# Mutating a minibinder against RidA

The target is the enamine deaminase RidA from Paraglaciecola hydrolytica.

Target sequence: MLAEGVTFYPHSNPNLPFSTATQVGNIVYLSGQIGDKDGMLSSDMATQAHQVMLNIQAATKATGVTMADIFKCTVMIDDMAQWKAFSDIYITYFDKTTLPARSAFGADGLAMNAMFEVECMAYKAQ

Starting binder: EVILLADEDEPVTYSVDDLIKAIEKSKDYSSYKNDDGNKVYVGLAKIVYKDGSTVNGALAVSKDVAKVFFSDGSVVEKKVDGNTVTLLLDKNQ

Predicted structure:
């Protein structure tokens, strides 16, 4: 019964040990994203910040939701001195009148030595 | 925020020093160092077109490169030439 009532959205890369997302009821739990593109991370902070948000956007499309359906994000930042600069880029992907709830904190040892990892949840009306 | 007066049909040239000064007017402006060791200034941008319509975005600018990030996920990136950068900012966002 534990997997019953859960929708699993498989990752396109079958070698990764996680789904793109899972869904329970009206809540889509998107896996955390880093700012990689084609298996590579830019060394530029603003480019990584942009790409992580694009990767979240791709995950919303794969699960039948949109960026506007995101209501909660958790932001992991390798260097908290980057919090404001990341946030200025991050906020451009949302409507400023309906911003998701958010936690942001410092984290060491993100995958691939990424500068950011962002995990979001979305509401899916059915 | 930085106001970018734009023309969706033609590239517009901007002074990099002026863009940086506009970002710096905030006491708590954002910056980071890129791979070349240049300071990159980051701030919110409002792109204003000739017809009065506006688009929100973000600007990342240094002495060597400028990037404008749009809310639809597109980016315009150009190398700085001297103290100027020339950007074609498409309003389809």
């Amino acid at each position: 019964m534990l997997a019953e009532g859960v929708t699993f959205y498989p990752h396109s890369n079958p070698n990764l040990p996680f789904s793109t997302a899972t869904q329970v009821g009206n809540i889509v739990y998107l896996s955390g994203q880093i700012g990689d593109k084609d298996g590579m991370l830019s060394s530029d902070m603003a480019t990584q910040a942009h790409q992580v948000m694009l990767n979240i956007q791709a995950a919303t499309k794969a699960t039948g939701v949109t960026m506007a359906d995101i209501f909660k994000c958790t932001v992991m930042i390798d260097d908290m001195a980057q919090w404001k600069a990341f946030s200025d880029i991050y906020i451009t992907y949302f409507d400023k009148t309906t911003l998701p709830a958010r936690s942001a904190f410092g984290a060491d040892g993100l995958a691939m030595n990424a500068m950011f990892e962002v995990e979001c949840m979305a509401y899916k009306a059915q | 925020e930085v106001i970018l007066l734009a023309d969706e049909d033609e590239p517009v040239t901007y002074s990099v020093d002026d863009l940086i000064k506009a970002i710096e007017k905030s006491k708590d402006y954002s910056s980071y160092k890129n791979d070349d060791g240049n300071k990159v200034y980051v701030g919110l941008a409002k792109i204003v077109y000739k017809d009065g319509s506006t688009v929100n975005g973000a600007l990342a600018v240094s002495k060597d490169v400028a990037k404008v990030f749009f809310s639809d996920g597109s980016v315009v990136e150009k190398k700085v030439d001297g103290n100027t950068v020339t950007l074609l900012l498409d309003k389809n966002q």

All structures and effects on binding described here come from computation rather than experiment.

## 1. S31E, Y32L, G57L

This candidate ranks far lower than the starting binder, which remains the template (the best design so far). No reliable pose emerges. Binder Y32 packs against target D44, M45 and A46 and hydrogen-bonds to D44 and the A46 backbone. Leucine cannot supply those bonds, though the other mutations may also contribute.

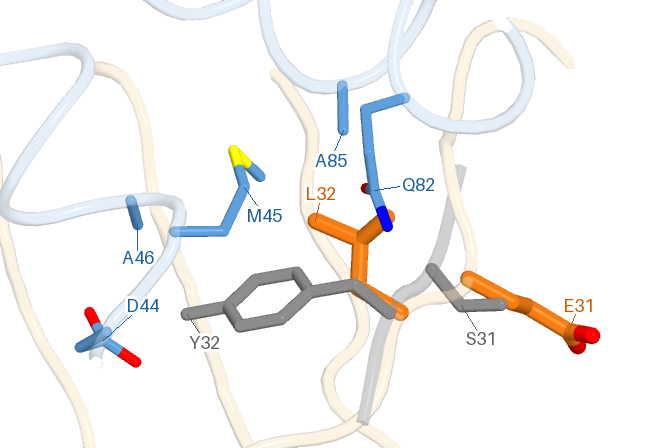
Y32L and S31E on the template's pose near target D44, M45 and A46, with old side chains gray, new ones orange and target residues blue. Here and below, any dashes link polar atoms that lie close in one sampled model; the text goes by what most predictions agree on, which may be fewer bonds.

## 2. S30W, L44I, V75L

Computed binding falls sharply, leaving the pose uncertain. Binder S30 lies against target K84 and A85, where tryptophan may not fit. The subtler mutations reshape side chains touching target D88 and H50.

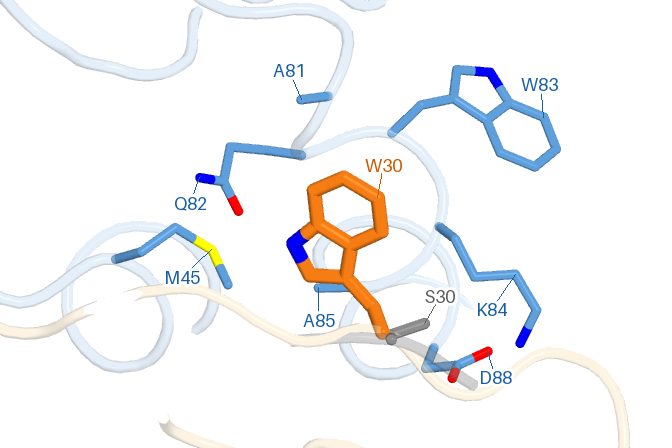
S30W on the template's pose, near target K84, A85 and D88.

## 3. V42I, L44M, F69Q

These mutations are predicted to be very damaging, and no convincing complex forms. Binder F69 rests on target A46 and H50, so glutamine removes an aromatic packing surface. Binder contacts with target A85, D88 and I89 are altered too, obscuring the cause.

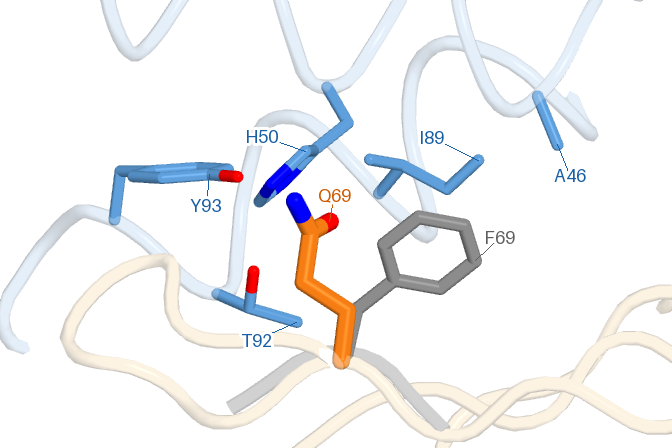
F69Q on the template's pose, near target A46, H50 and I89.

## 4. Y32E, F69M

The pair ranks far lower, without a dependable pose. Two aromatic rings flanking target A46 disappear together, and glutamate may be repelled by target D44.

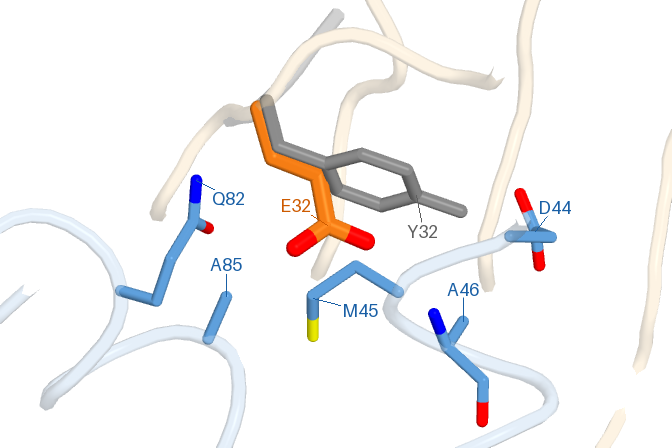
Y32E on the template's pose, near target D44, M45 and A46.

## 5. A58I, S74K

Computed binding goes up, making this the template. Binder A58 touches target I89, while the longer isoleucine also reaches T92, a plausible source of the gain. Binder K74, like the serine before it, only grazes target H50, and binder V75 loses its packing there.

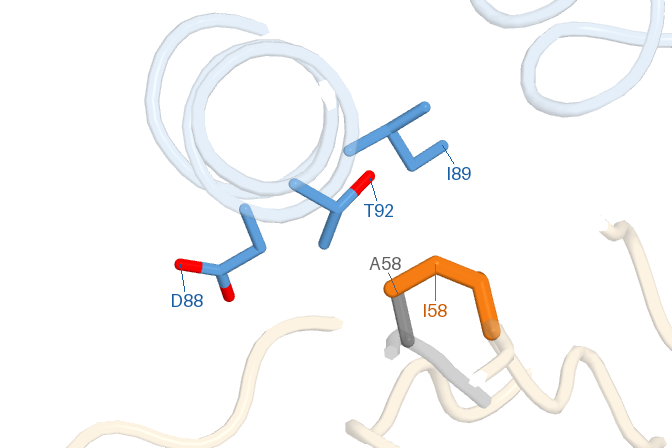
A58I beside target D88, I89 and T92.

## 6. F69L, F70P, G73Y

The candidate ranks well below the template and has no settled pose. Leucine replaces the binder ring covering target A46, T47 and H50. Proline in a strand and the loss of a flexible glycine could also distort the binder's sheet.

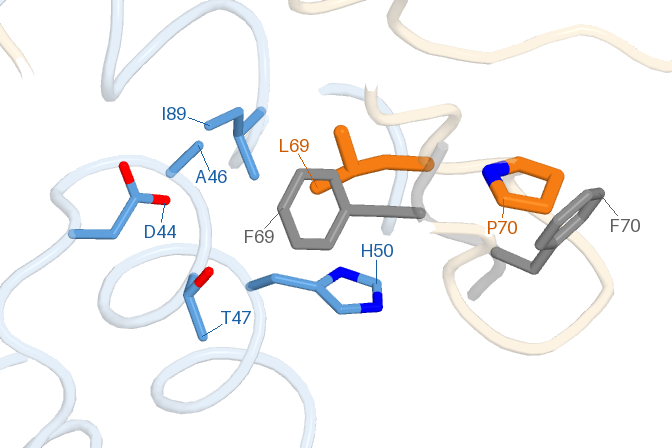
F69L and F70P near target A46, T47 and H50.

## 7. S31A, D35L, F69L

A large drop in binding is predicted, with no trustworthy pose. Besides losing the F69 ring, the binder gives up the loop aspartate that hydrogen-bonds to target S43. Either loss could matter.

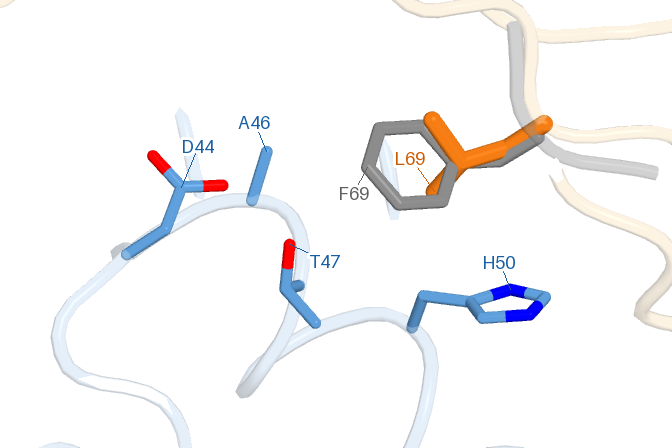
F69L on the template's pose, near target A46, T47 and H50.

## 8. I58A, F70Y, D72R

This combination is predicted to be advantageous and becomes the template. Binder D72 has no stable target contact, whereas R72 packs on target Y93 and hydrogen-bonds through its backbone to target Q57 and the T92 backbone. Binder Y70 makes no lasting contact, and the restored A58 sits against target D88 and I89.

The pose shifts, and binder S30 trades a hydrogen bond with target D88 for one with the A85 backbone. Arginine is a plausible driver, but its effect is not isolated.

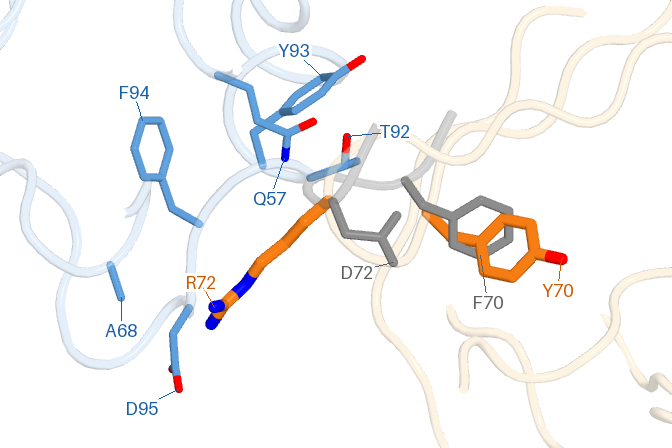
D72R and F70Y near target Q57, T92 and Y93, with the earlier binder laid onto the candidate's pose.

## 9. A45V, K67Q, V75Q

The candidate ranks higher, and all three mutations enter the template. Binder Q67 keeps lysine's hydrogen bond to target T47 but loses its salt bridge with D44. Binder Q75 packs on target H50 as valine does, and binder position 45 still has no steady contact. These contacts do not explain the gain.

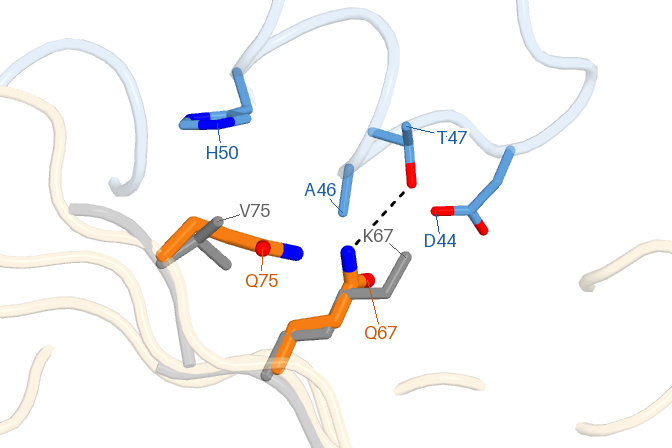
K67Q and V75Q beside target D44, T47 and H50.

## 10. A58Y, Q67N

Computed binding goes down steeply, and the pose is unresolved. Tyrosine may overfill the space binder A58 occupies against target D88 and I89, while the shorter asparagine may not reach target T47.

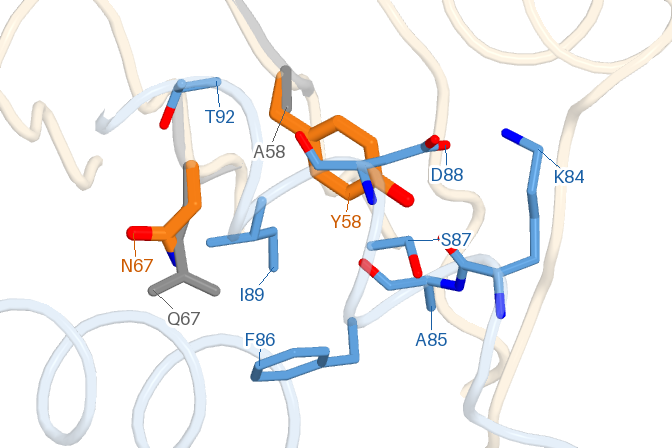
A58Y and Q67N on the template's pose, with target D88, I89 and T92.

## 11. S30D, N56W, Y70N

Heavy damage is predicted, with no credible pose. Aspartate might seem suited to target K84, but it cannot donate a hydrogen bond to the A85 backbone as binder S30 can. The other mutations greatly change side-chain size where the binder only brushes the target.

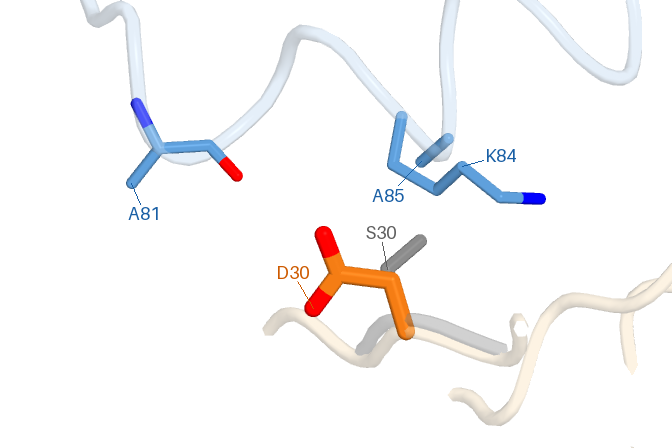
S30D on the template's pose, near target K84 and A85.

## 12. I23L, S30A

This pair ranks far lower and yields no reliable complex. Alanine lacks the hydroxyl of binder S30, suggesting that its bond to the target A85 backbone matters. Binder I23 lies in a helix without steady target contact, though leucine could disturb the fold.

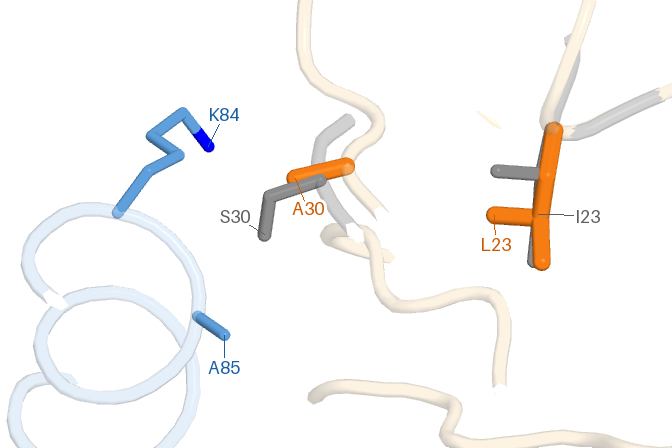
S30A and I23L on the template's pose, with target K84 and A85.

## 13. A58Y, Q75L

Predicted binding drops markedly, with the pose in doubt. Tyrosine at binder position 58 accompanies a second large loss, consistent with crowding at target D88 and I89. Leucine also replaces the glutamine against target H50, so blame remains unassigned.

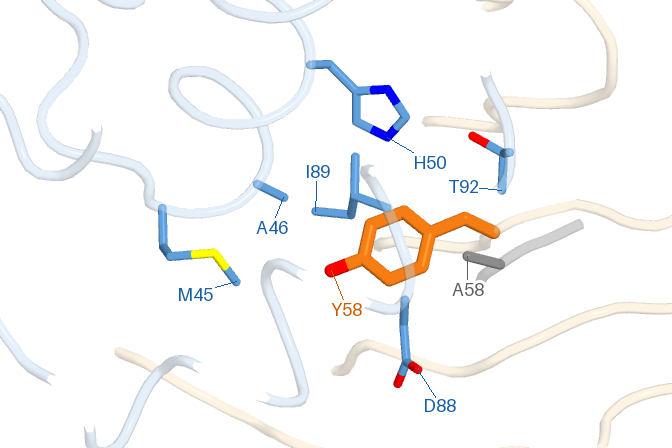
A58Y near target D88, I89 and T92.

## 14. D35E, A60V, Q67L

The candidate ranks lower. Binder E35 preserves the hydrogen bond to target S43, and V60 adds packing on target A46 and I89. However, L67 cannot hydrogen-bond to target T47, and binder Y32 stops packing on target D44 and A46. The losses apparently outweigh the added hydrophobic contact.

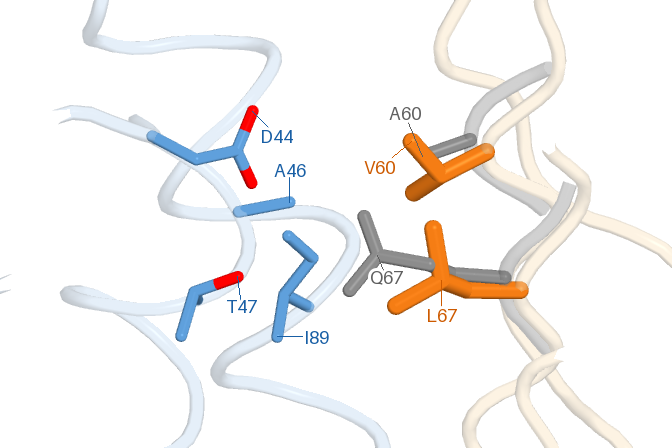
A60V and Q67L beside target A46, T47 and I89.

## 15. D28Q, N56Q, R72T

These mutations are predicted to be severely damaging, leaving no clear pose. Two template salt bridges become impossible: binder D28 with target K84, and binder R72 with target D95. Threonine is probably also too short to reproduce arginine's packing on target Y93.

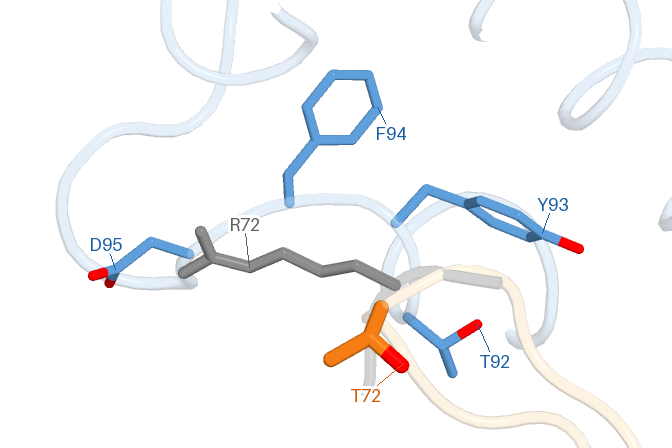
R72T on the template's pose, near target T92, Y93 and D95.

## 16. D35N, N56E

The pair is predicted to be tolerated, ranking about level with the template, which is kept. Binder N35 still hydrogen-bonds to target S43, so that bond seems not to need a charge. Binder E56 turns a glancing contact with target K96 into packing and a salt bridge, without net benefit, perhaps because exposed charges are already well solvated.

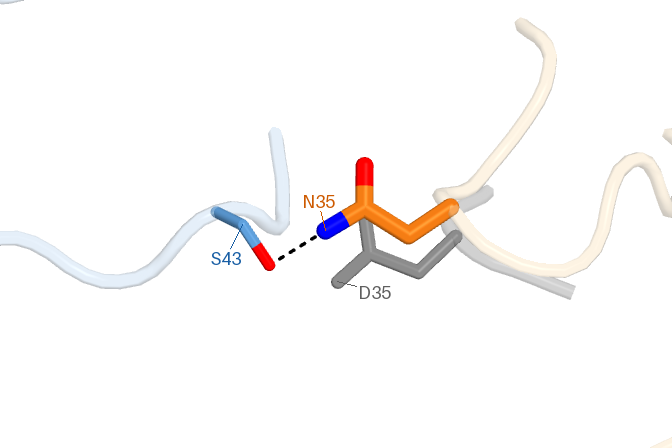
D35N beside target S43.

## 17. G57H, S71Y

Computed binding goes down substantially. Binder H57 has no steady target contact, while Y71 gains packing on target D95. Neighboring binder R72 loses its packing on target Y93 and D95 and its backbone bond to Q57. That disruption may cost more than is gained, even with new contacts at target K84 and I91.

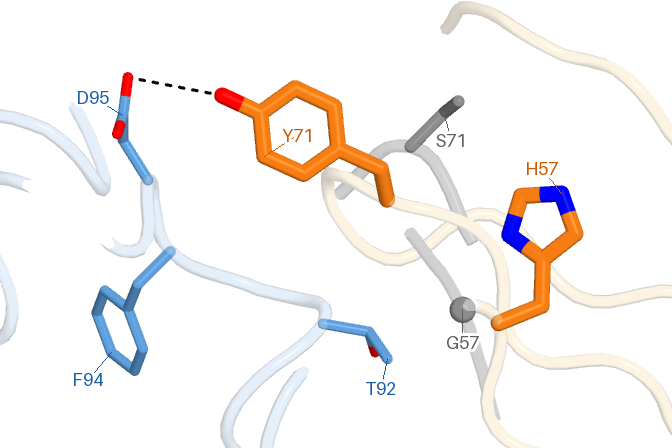
S71Y and G57H near target T92, F94 and D95.

## 18. Y32M, A58F, Q75D

The candidate ranks far lower, and its placement is unreliable. Methionine cannot make the hydrogen bonds of binder Y32, phenylalanine may crowd target D88 and I89, and aspartate shortens the side chain against target H50. Any of these could contribute.

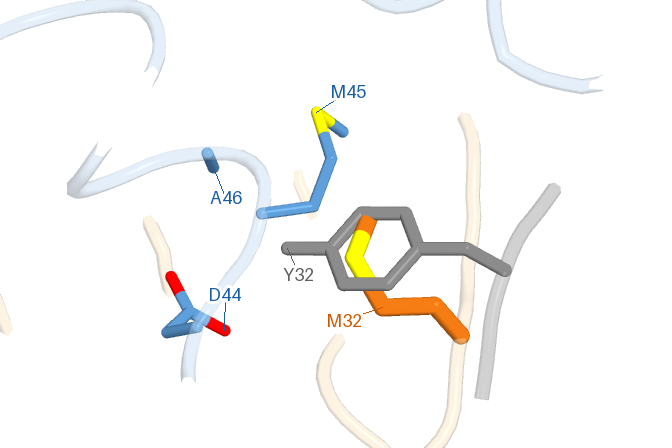
Y32M near target D44, M45 and A46.

## 19. Y32F, Q67K

A large loss of binding is predicted. Binder K67 restores the salt bridge with target D44 and keeps the T47 hydrogen bond. Binder F32 retains only packing on target M45, losing both of tyrosine's hydrogen bonds. Since earlier templates accommodate K67, the missing hydroxyl is the likelier cause.

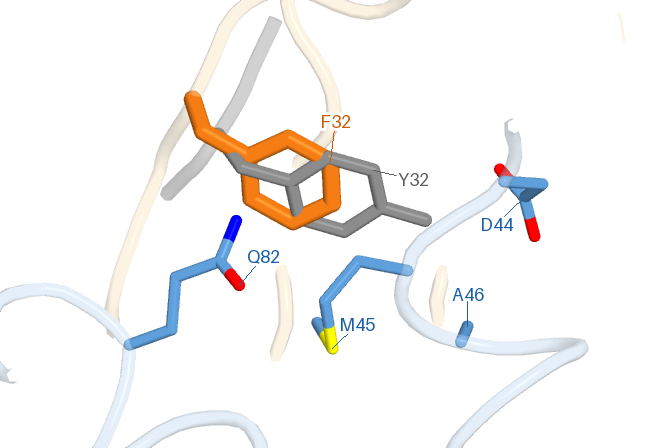
Y32F beside target D44, M45 and A46.

## The best design and what RidA favors

Candidate 9 is the best overall, ranking far above the start with a confidently predicted interface. It carries A45V, K67Q, F70Y, D72R, S74K and V75Q.

Final binder: EVILLADEDEPVTYSVDDLIKAIEKSKDYSSYKNDDGNKVYVGLVKIVYKDGSTVNGALAVSKDVAQVFYSRGKQVEKKVDGNTVTLLLDKNQ

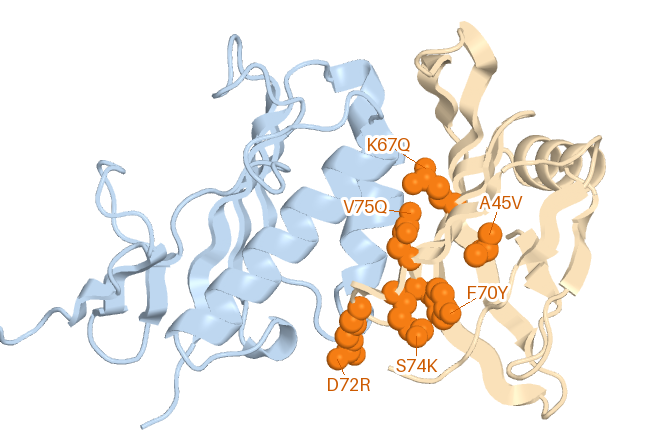
The final complex, with the target pale blue, the binder pale orange and side chains differing from the start as orange spheres.

The predictions favor a binder sheet that meets the target's helices with two aromatic side chains: Y32, packing and hydrogen-bonding at target D44 to A46, and F69, covering target A46, H50 and I89. Binder V42, L44 and A58 add nonpolar packing along target A85, D88 and I89.

Around these, the predictions favor a small hydroxyl at binder position 30 for the target A85 backbone, aspartate or asparagine at 35 for target S43, and glutamine at 67 and 75 for target T47 and H50. At the edges, binder D28 pairs with target K84, and binder R72 reaches target Y93 and D95.

The predictions argue against replacing binder S30, Y32 or F69, placing an aromatic ring at position 58, or crowding the R72 loop. Extra contacts alone do not ensure a higher rank. Because every candidate combines mutations, these preferences for individual positions remain inferences.